The target is a DSBA-like thioredoxin domain-containing protein from Bdellovibrio.

Target sequence: MKHKAVLYSDFNCPFCYALEERLVALRLAAFVEWRGVQHAPELTVPMQLANLGFAQSIEREVVMVKELMPEVDIAFPIGKPNTLKAIQYSIAASRQDPLLGLVFRHTLAREFWVNGEDISDEAIIKNVAHQFQLDSLRVDSAAESEADRWQREWQHLGTGAVPTLVRDDGETLTGLQSVEALKGFFGE

Starting minibinder: MSEEELFELTFSFYIKLQSILYYLETYGDNSPETQEMIRKLKKVIKEFRKELRRMAERARRRRRR

Backbone model:
């Protein structure tokens, strides 16, 4: 029987994006409870276009992702978006339908990482919702409270790291992990 | 195969189709053949999206019963 785990993940982290793509490819997504967090909550809406130092660090991270997971579709981003609304809308989507919520948040991540769209912009988020006929999707106080609770949980872990997997027995994995490490972590 | 396993498999194929589309749009030439392949692939992706929605809806109805 496979373990279950909690995943603390941020939409604007390329290692988080790549890990989630790998989990889908391995058909492990059903064993993961996604908990969206912000490792950089100070970021603006709309997203700030990259400056020299900011662009260099995210470009280096994307290069590392391409080396670790050459099969992943990932482009060099032109900015770094605030992810709060993306997280809150993803919570709302999952509350309506957990399976459709999974597809929704992966599609939203690809809008940023593949198509370069500003996922801090509610119009972009609602376009993704429209693709799945979730046009009535709204962020309510429950979604806001859940996002805040996940943020505090992740901060109390003290790692400061995304992605972080916490298995149901307390074992953790951080960062973009190999196929073999993920299979071992979740069990046979 | 369980419904969950079938959903995850279908979702993984949907992602792979999107990867093929990304490759064609990024590195493909402007030939009529390539553009026709892109058009056909977009149609297949839309059908997979419809099926994923139907599968999710069926699973949700079963949980509520």
């Amino acid at each position: 029987m496979k373990h279950k785990a909690v995943l603390y993940s941020d939409f604007n982290c390329p290692f988080c994006y790549a890990l989630e793509e790998r989990l889908v490819a391995l058909r492990l997504a059903a064993f993961v409870e996604w908990r969206g967090v912000q490792h950089a909550p100070e970021l603006t809406v709309p997203m700030q276009l990259a400056n020299l130092g900011f662009a260099q660090s995210i470009e280096r991270e994307v290069v590392m992702v391409k080396e670790l997971m050459p099969e992943v579709d990932i482009a060099f981003p032109i900015g770094k978006p605030n992810t709060l609304k993306a997280i809150q809308y993803s919570i709302a989507a999952s509350r309506q339908d957990p399976l459709l919520g999974l597809v929704f948040r992966h599609t939203l991540a690809r809008e940023f990482w593949v198509n370069g769209e500003d996922i801090s912009d509610e119009a972009i988020i609602k376009n993704v919702a429209h693709q799945f006929q979730l046009d009535s999707l709204r962020v309510d106080s429950a979604a806001e409270s859940e996002a805040d609770r996940w943020q505090r949980e992740w901060q109390h872990l003290g790692t400061g790291a995304v992605p972080t997997l916490v298995r149901d027995d307390g074992e953790t994995l951080t960062g973009l992990q190999s196929v073999e490490a993920l299979k071992g972590f979740f069990g046979e | 195969m369980s419904e969950e396993e079938l959903f995850e498999l279908t979702f993984s194929f949907y992602i792979k189709l999107q990867s093929i589309l990304y490759y064609l749009e990024t590195y493909g030439d402007n030939s009529p053949e390539t553009q026709e392949m892109i058009r056909k692939l977009k149609k297949v992706i839309k059908e997979f999206r419809k099926e994923l929605r139907r599968m999710a809806e069926r699973a949700r109805r079963r949980r509520r019963r």

All structures and binding changes here come from a model's predictions, not from measurement.

The first candidate combines p.Phe7Tyr and p.Glu8Leu in the binder's first helix. Phe7 rests on target Leu99 and Val103, while Glu8 touches target Arg27 and hydrogen-bonds to the Ala30 backbone. In the starting design, the pair seems highly unfavorable to predicted binding. No reliable pose emerges, so the start remains the baseline. A hydroxyl among nonpolar residues or the lost hydrogen bond could be responsible.

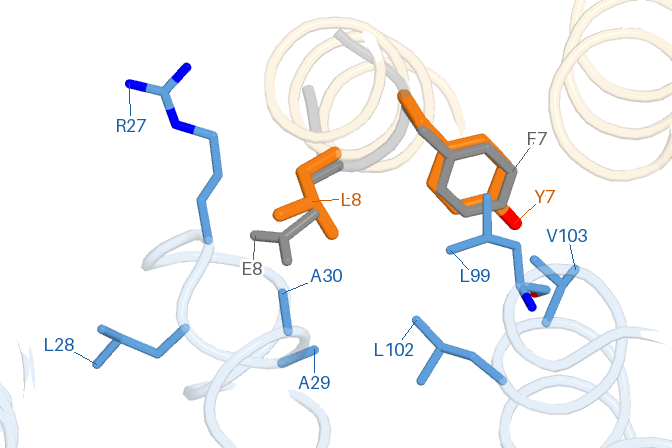
Changes p.Phe7Tyr and p.Glu8Leu are overlaid on the earlier pose near target Ala30, Leu99 and Val103, with old side chains gray, new ones orange and target residues blue. These views use one predicted model apiece and draw its polar contacts as dashes; only those that persist from model to model count as bonds in the text.

The next candidate makes p.Ile15Leu and p.Tyr22Ile, where Ile15 touches target Val24 and Tyr22 lies against target Asp73 and Val114. By the model's reckoning, it is a far weaker binder than the baseline. It cannot be placed with confidence and is dropped. Losing the aromatic ring may matter, though the two effects are not separated.

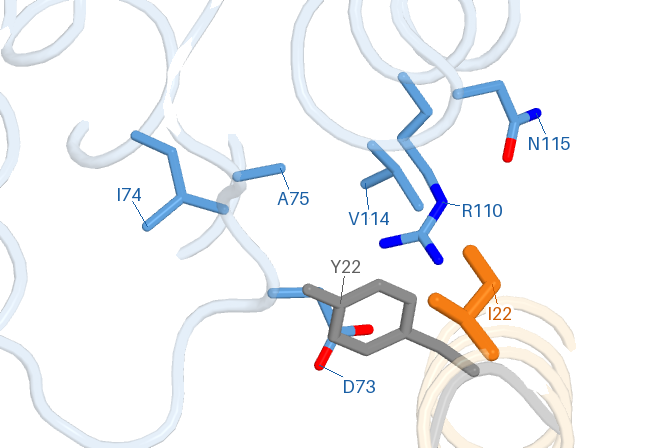
Change p.Tyr22Ile is overlaid on the earlier pose near target Asp73 and Val114.

Change p.Phe11Met replaces a ring seated among target Val24, Leu102, Val103 and His106. With it present, the binder's hold is predicted to loosen sharply. No dependable pose remains, and Phe11 stays. Flexible methionine probably fills this largely hydrophobic site poorly.

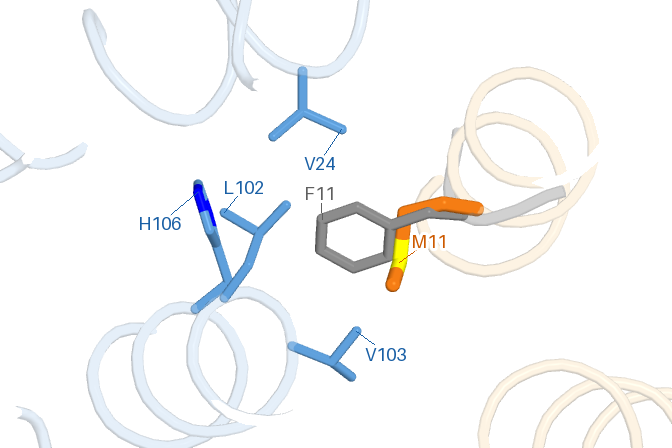
Change p.Phe11Met is overlaid on the earlier pose among target Val24, Leu102, Val103 and His106.

In the second helix, p.Arg53Val replaces an arginine that touches target Leu100 and hydrogen-bonds to Gln133. The binder bearing it outperforms the baseline in the prediction and takes its place. Val53 sits against target Phe132 and Gln133, and binder Glu4 now reaches target Leu99. A compact nonpolar group beside the aromatic ring may be worth more than the hydrogen bond.

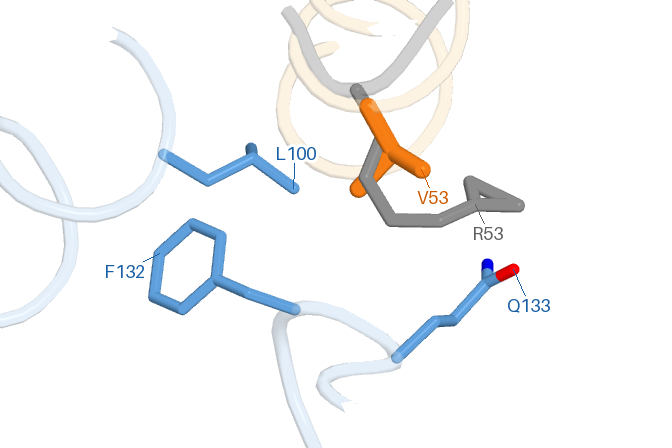
Change p.Arg53Val is shown with target Leu100, Phe132 and Gln133.

Change p.Tyr22Phe removes the hydroxyl from the ring facing target Asp73 and Val114. It seems inconsequential for predicted binding and is not kept. Both contacts persist, suggesting that the ring does the work. Elsewhere, binder Gln18 meets target Arg110, and binder Glu4 leaves target Leu99.

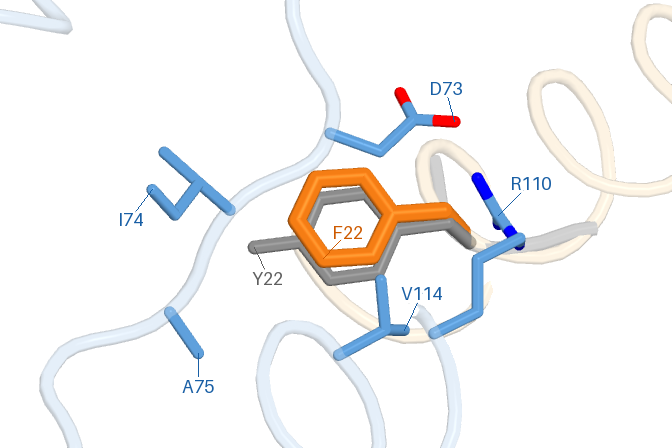
Change p.Tyr22Phe is shown with target Asp73, Arg110 and Val114.

Another candidate pairs p.Phe11Leu, in the hydrophobic site by target His106, with p.Glu57Met, at a second-helix residue that only grazes target Asp97. The model finds it about as good a binder as the baseline, which stands. Leu11 keeps target Val24, Leu102 and Val103 but loses His106, and Met57 stays peripheral. Branched leucine may stand in for the ring better than methionine does.

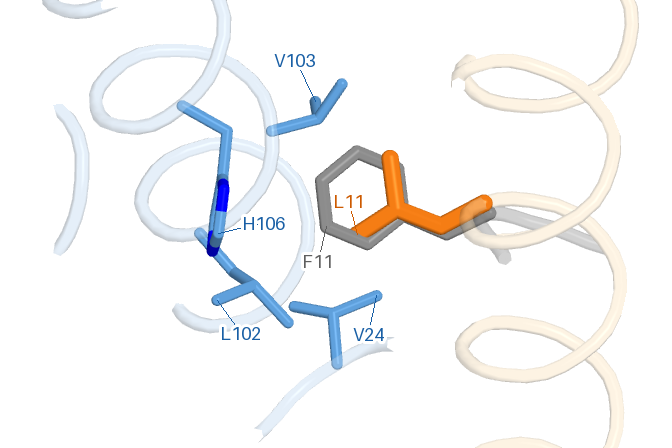
Change p.Phe11Leu is shown among target Val24, Leu102, Val103 and His106.

Changes p.Glu8Lys and p.Leu52Gln come together. Glu8 hydrogen-bonds to the target's Ala30 backbone, and Leu52 brushes target Leu100 and Val103. With both present, the hold is expected to loosen greatly, and neither is kept. There is no trustworthy pose to interpret. Lysine might be repelled by target Arg27, or glutamine might disturb nonpolar packing.

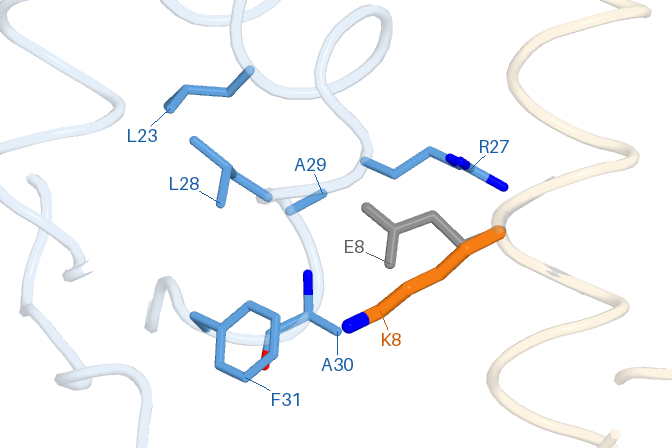
Change p.Glu8Lys is overlaid on the earlier pose near target Arg27 and Ala30.

Next come p.Ile15Leu and p.Arg49Lys. In this baseline, Ile15 skims target Glu21, Val24 and Arg110, while Arg49 lies along target Gln131 and Phe132. The binder bearing both is predicted to perform like the baseline and is set aside. Leu15 contacts target Val24, and Lys49 touches target Phe132 and hydrogen-bonds to Gln131. Tolerance of Leu15 here points to p.Tyr22Ile as the likelier cause of the earlier loss.

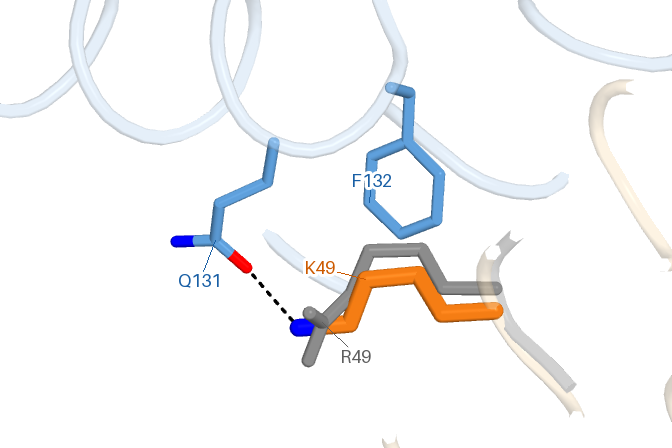
Change p.Arg49Lys is shown with target Gln131 and Phe132.

Change p.Ser19Pro replaces a first-helix serine that hydrogen-bonds to target Asp73. Placed in the baseline, it appears very unfavorable to modelled binding and is discarded. The model finds no convincing pose. Proline removes the hydroxyl and tends to distort helices, and either effect could explain the loss.

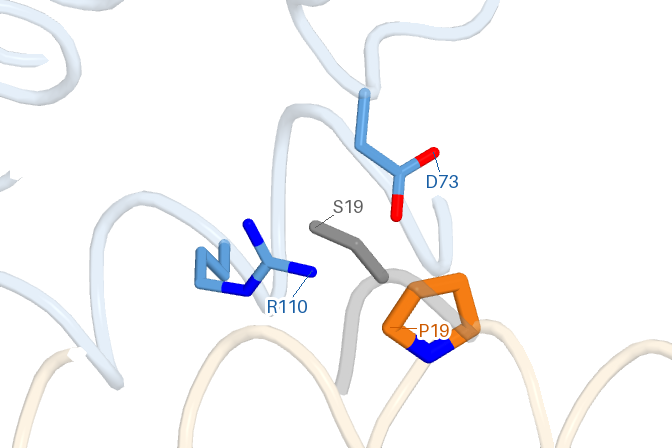
Change p.Ser19Pro is overlaid on the earlier pose near target Asp73 and Arg110.

Change p.Arg49Tyr puts a ring where arginine meets target Gln131 and Phe132. By the model's estimate, this is a much weaker binder, so Arg49 stays. Its placement is uncertain, but a bulky, rigid ring may not fit where flexible arginine and lysine do.

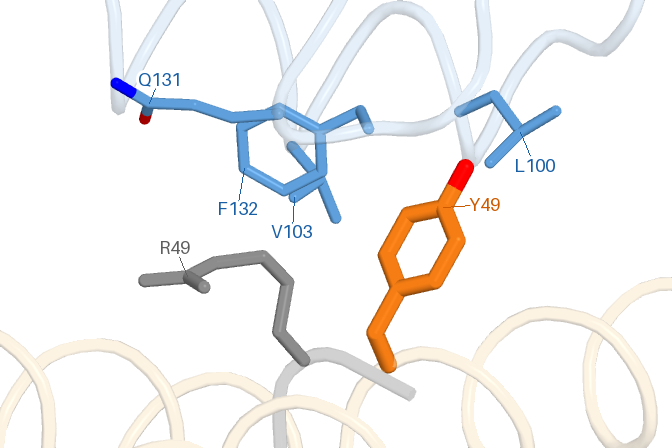
Change p.Arg49Tyr is overlaid on the earlier pose near target Gln131 and Phe132.

The following candidate joins p.Glu8Leu and p.Arg49Gln, replacing the partners of target Ala30 and of target Gln131 and Phe132, respectively. Provided both are present, the predicted hold tightens, and this becomes the baseline. Leu8 only grazes target Leu102, while Gln49 touches target Phe132 and hydrogen-bonds to the Gln131 backbone. Binder Ile15 and Gln18 gain contact with target His106 and Arg110, and binder Tyr22 hydrogen-bonds to the target's Ile74 backbone, although binder Ala56 leaves target Leu99. The binder may have settled differently, and neither change alone can take credit. Tolerance of Leu8 casts suspicion on p.Phe7Tyr in the first candidate.

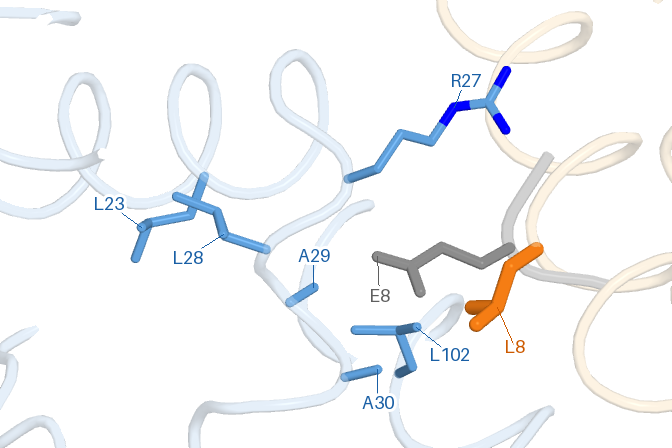
Change p.Glu8Leu is shown with target Arg27, Ala30 and Leu102.

Change p.Tyr22Phe returns, now that the tyrosine hydrogen-bonds to target Ile74 as well as touching Asp73 and Val114. The binder bearing it performs like the baseline in the model and is not adopted. Phe22 contacts all three residues, so the hydrogen bond appears dispensable.

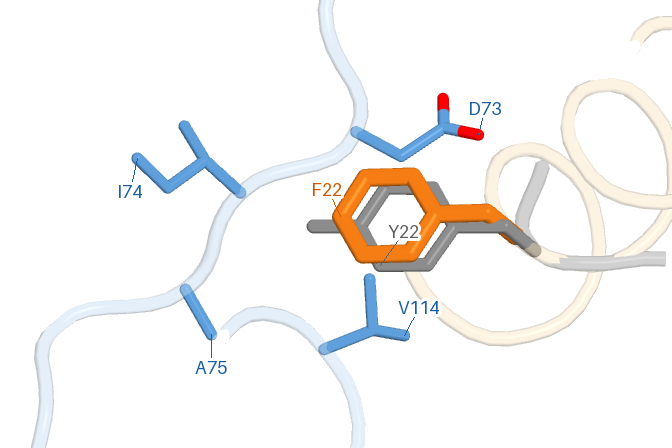
Change p.Tyr22Phe is shown with target Asp73, Ile74 and Val114.

Changes p.Phe11Ile and p.Gln49Glu alter the ring in the hydrophobic site and the amide bonded to the target's Gln131 backbone. Together they seem unfavorable to predicted binding, and the baseline stands. Ile11 keeps target Leu102 and Val103 but loses Val24 and His106, while binder Tyr14 gains target Val103. Glu49 still touches target Phe132 and hydrogen-bonds to Gln131. Poorer filling of the hydrophobic site is a plausible cause, but the new charge may contribute.

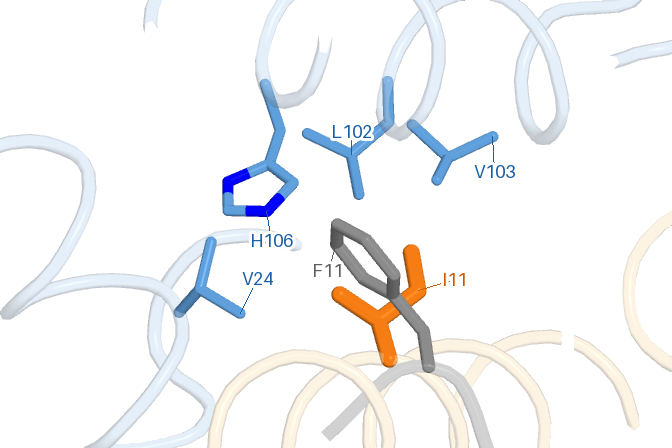
Change p.Phe11Ile is shown among target Val24, Leu102, Val103 and His106.

Another candidate combines p.Ile15Ala and p.Tyr22Phe, where Ile15 rests on target His106 and Tyr22 meets target Asp73, Ile74 and Val114. The model rates it a stronger binder, and it becomes the baseline. Ala15 only brushes target Val24 and His106, and Phe22 keeps the ring's three partners. Since p.Tyr22Phe alone is neutral in the same background, the gain probably comes from alanine. The contacts do not explain it, though a smaller side chain might let the helix seat more comfortably.

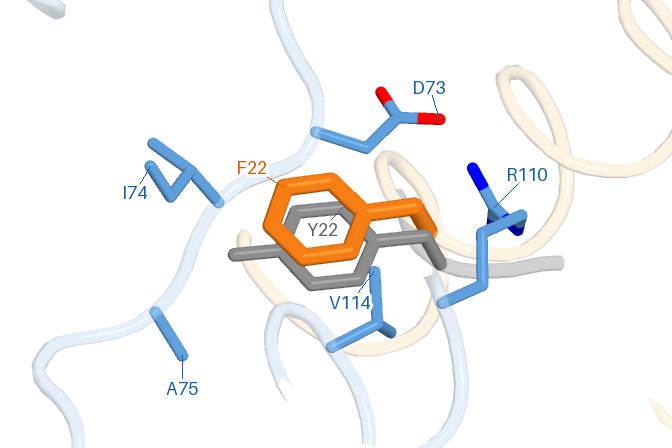
Change p.Tyr22Phe is shown with target Asp73, Ile74, Arg110 and Val114.

Change p.Ser12Ala alters a serine in faint contact with target Val24 and Arg27. With it present, the hold is expected to stay about the same, and the baseline is retained. Ala12 settles against target Arg27, a small contact that apparently adds little.

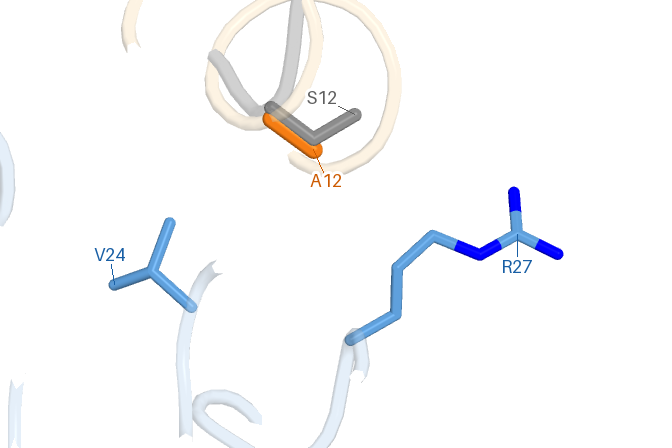
Change p.Ser12Ala is shown with target Val24 and Arg27.

Changes p.Leu9Ile and p.Asn30Gly affect a leucine lying against target Arg27 and a loop residue with no consistent target partner. The binder bearing them is predicted to match the baseline, and neither is carried forward. Ile9 keeps the contact and Gly30 gains none, which likely explains the unchanged result.

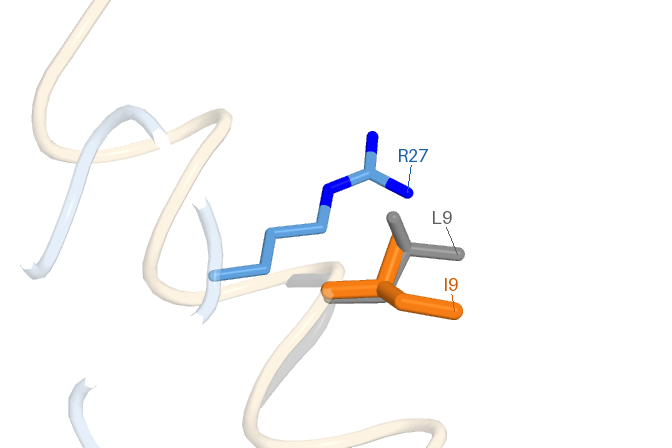
Change p.Leu9Ile is shown with target Arg27.

The best design carries p.Glu8Leu, p.Ile15Ala, p.Tyr22Phe, p.Arg49Gln and p.Arg53Val. It is predicted to bind far better than the start, with a confidently modelled interface.

Final sequence: MSEEELFLLTFSFYAKLQSILFYLETYGDNSPETQEMIRKLKKVIKEFQKELVRMAERARRRRRR

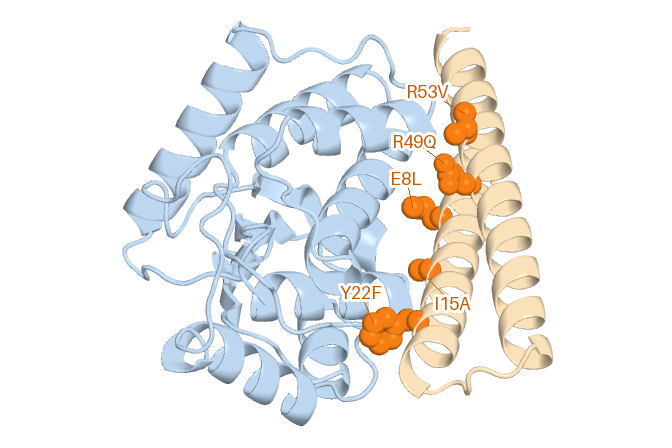
The whole final complex shows the target in pale blue and the binder in pale orange, with side chains that differ from the start as orange spheres.

On the binder's first helix, the predictions favor phenylalanine at position 7 against target Leu99, and at position 11 among target Val24, Leu102, Val103 and His106, where leucine also appears tolerated. Position 22 suits phenylalanine or tyrosine against target Asp73, Ile74 and Val114. Between these anchors, small alanine is favored at 15, while Gln18 and Ser19 supply hydrogen bonds to target His106 and Asp73. Leucine or isoleucine at 9 covers target Arg27.

On the second helix, the predictions favor compact, nonpolar Val53 beside target Phe132 and a flexible polar residue at 49 reaching target Gln131, with glutamine doing best in the company of binder Leu8. Binder Ala56 meets target Leu100 and binder Arg60 forms a salt bridge with target Asp97, though neither is varied.

The predictions argue against methionine at binder position 11, proline at 19 and tyrosine at 49. Tyrosine at 7, lysine at 8, isoleucine at 11 or 22, glutamate at 49 and glutamine at 52 also merit caution, but the evidence against them comes only from paired changes.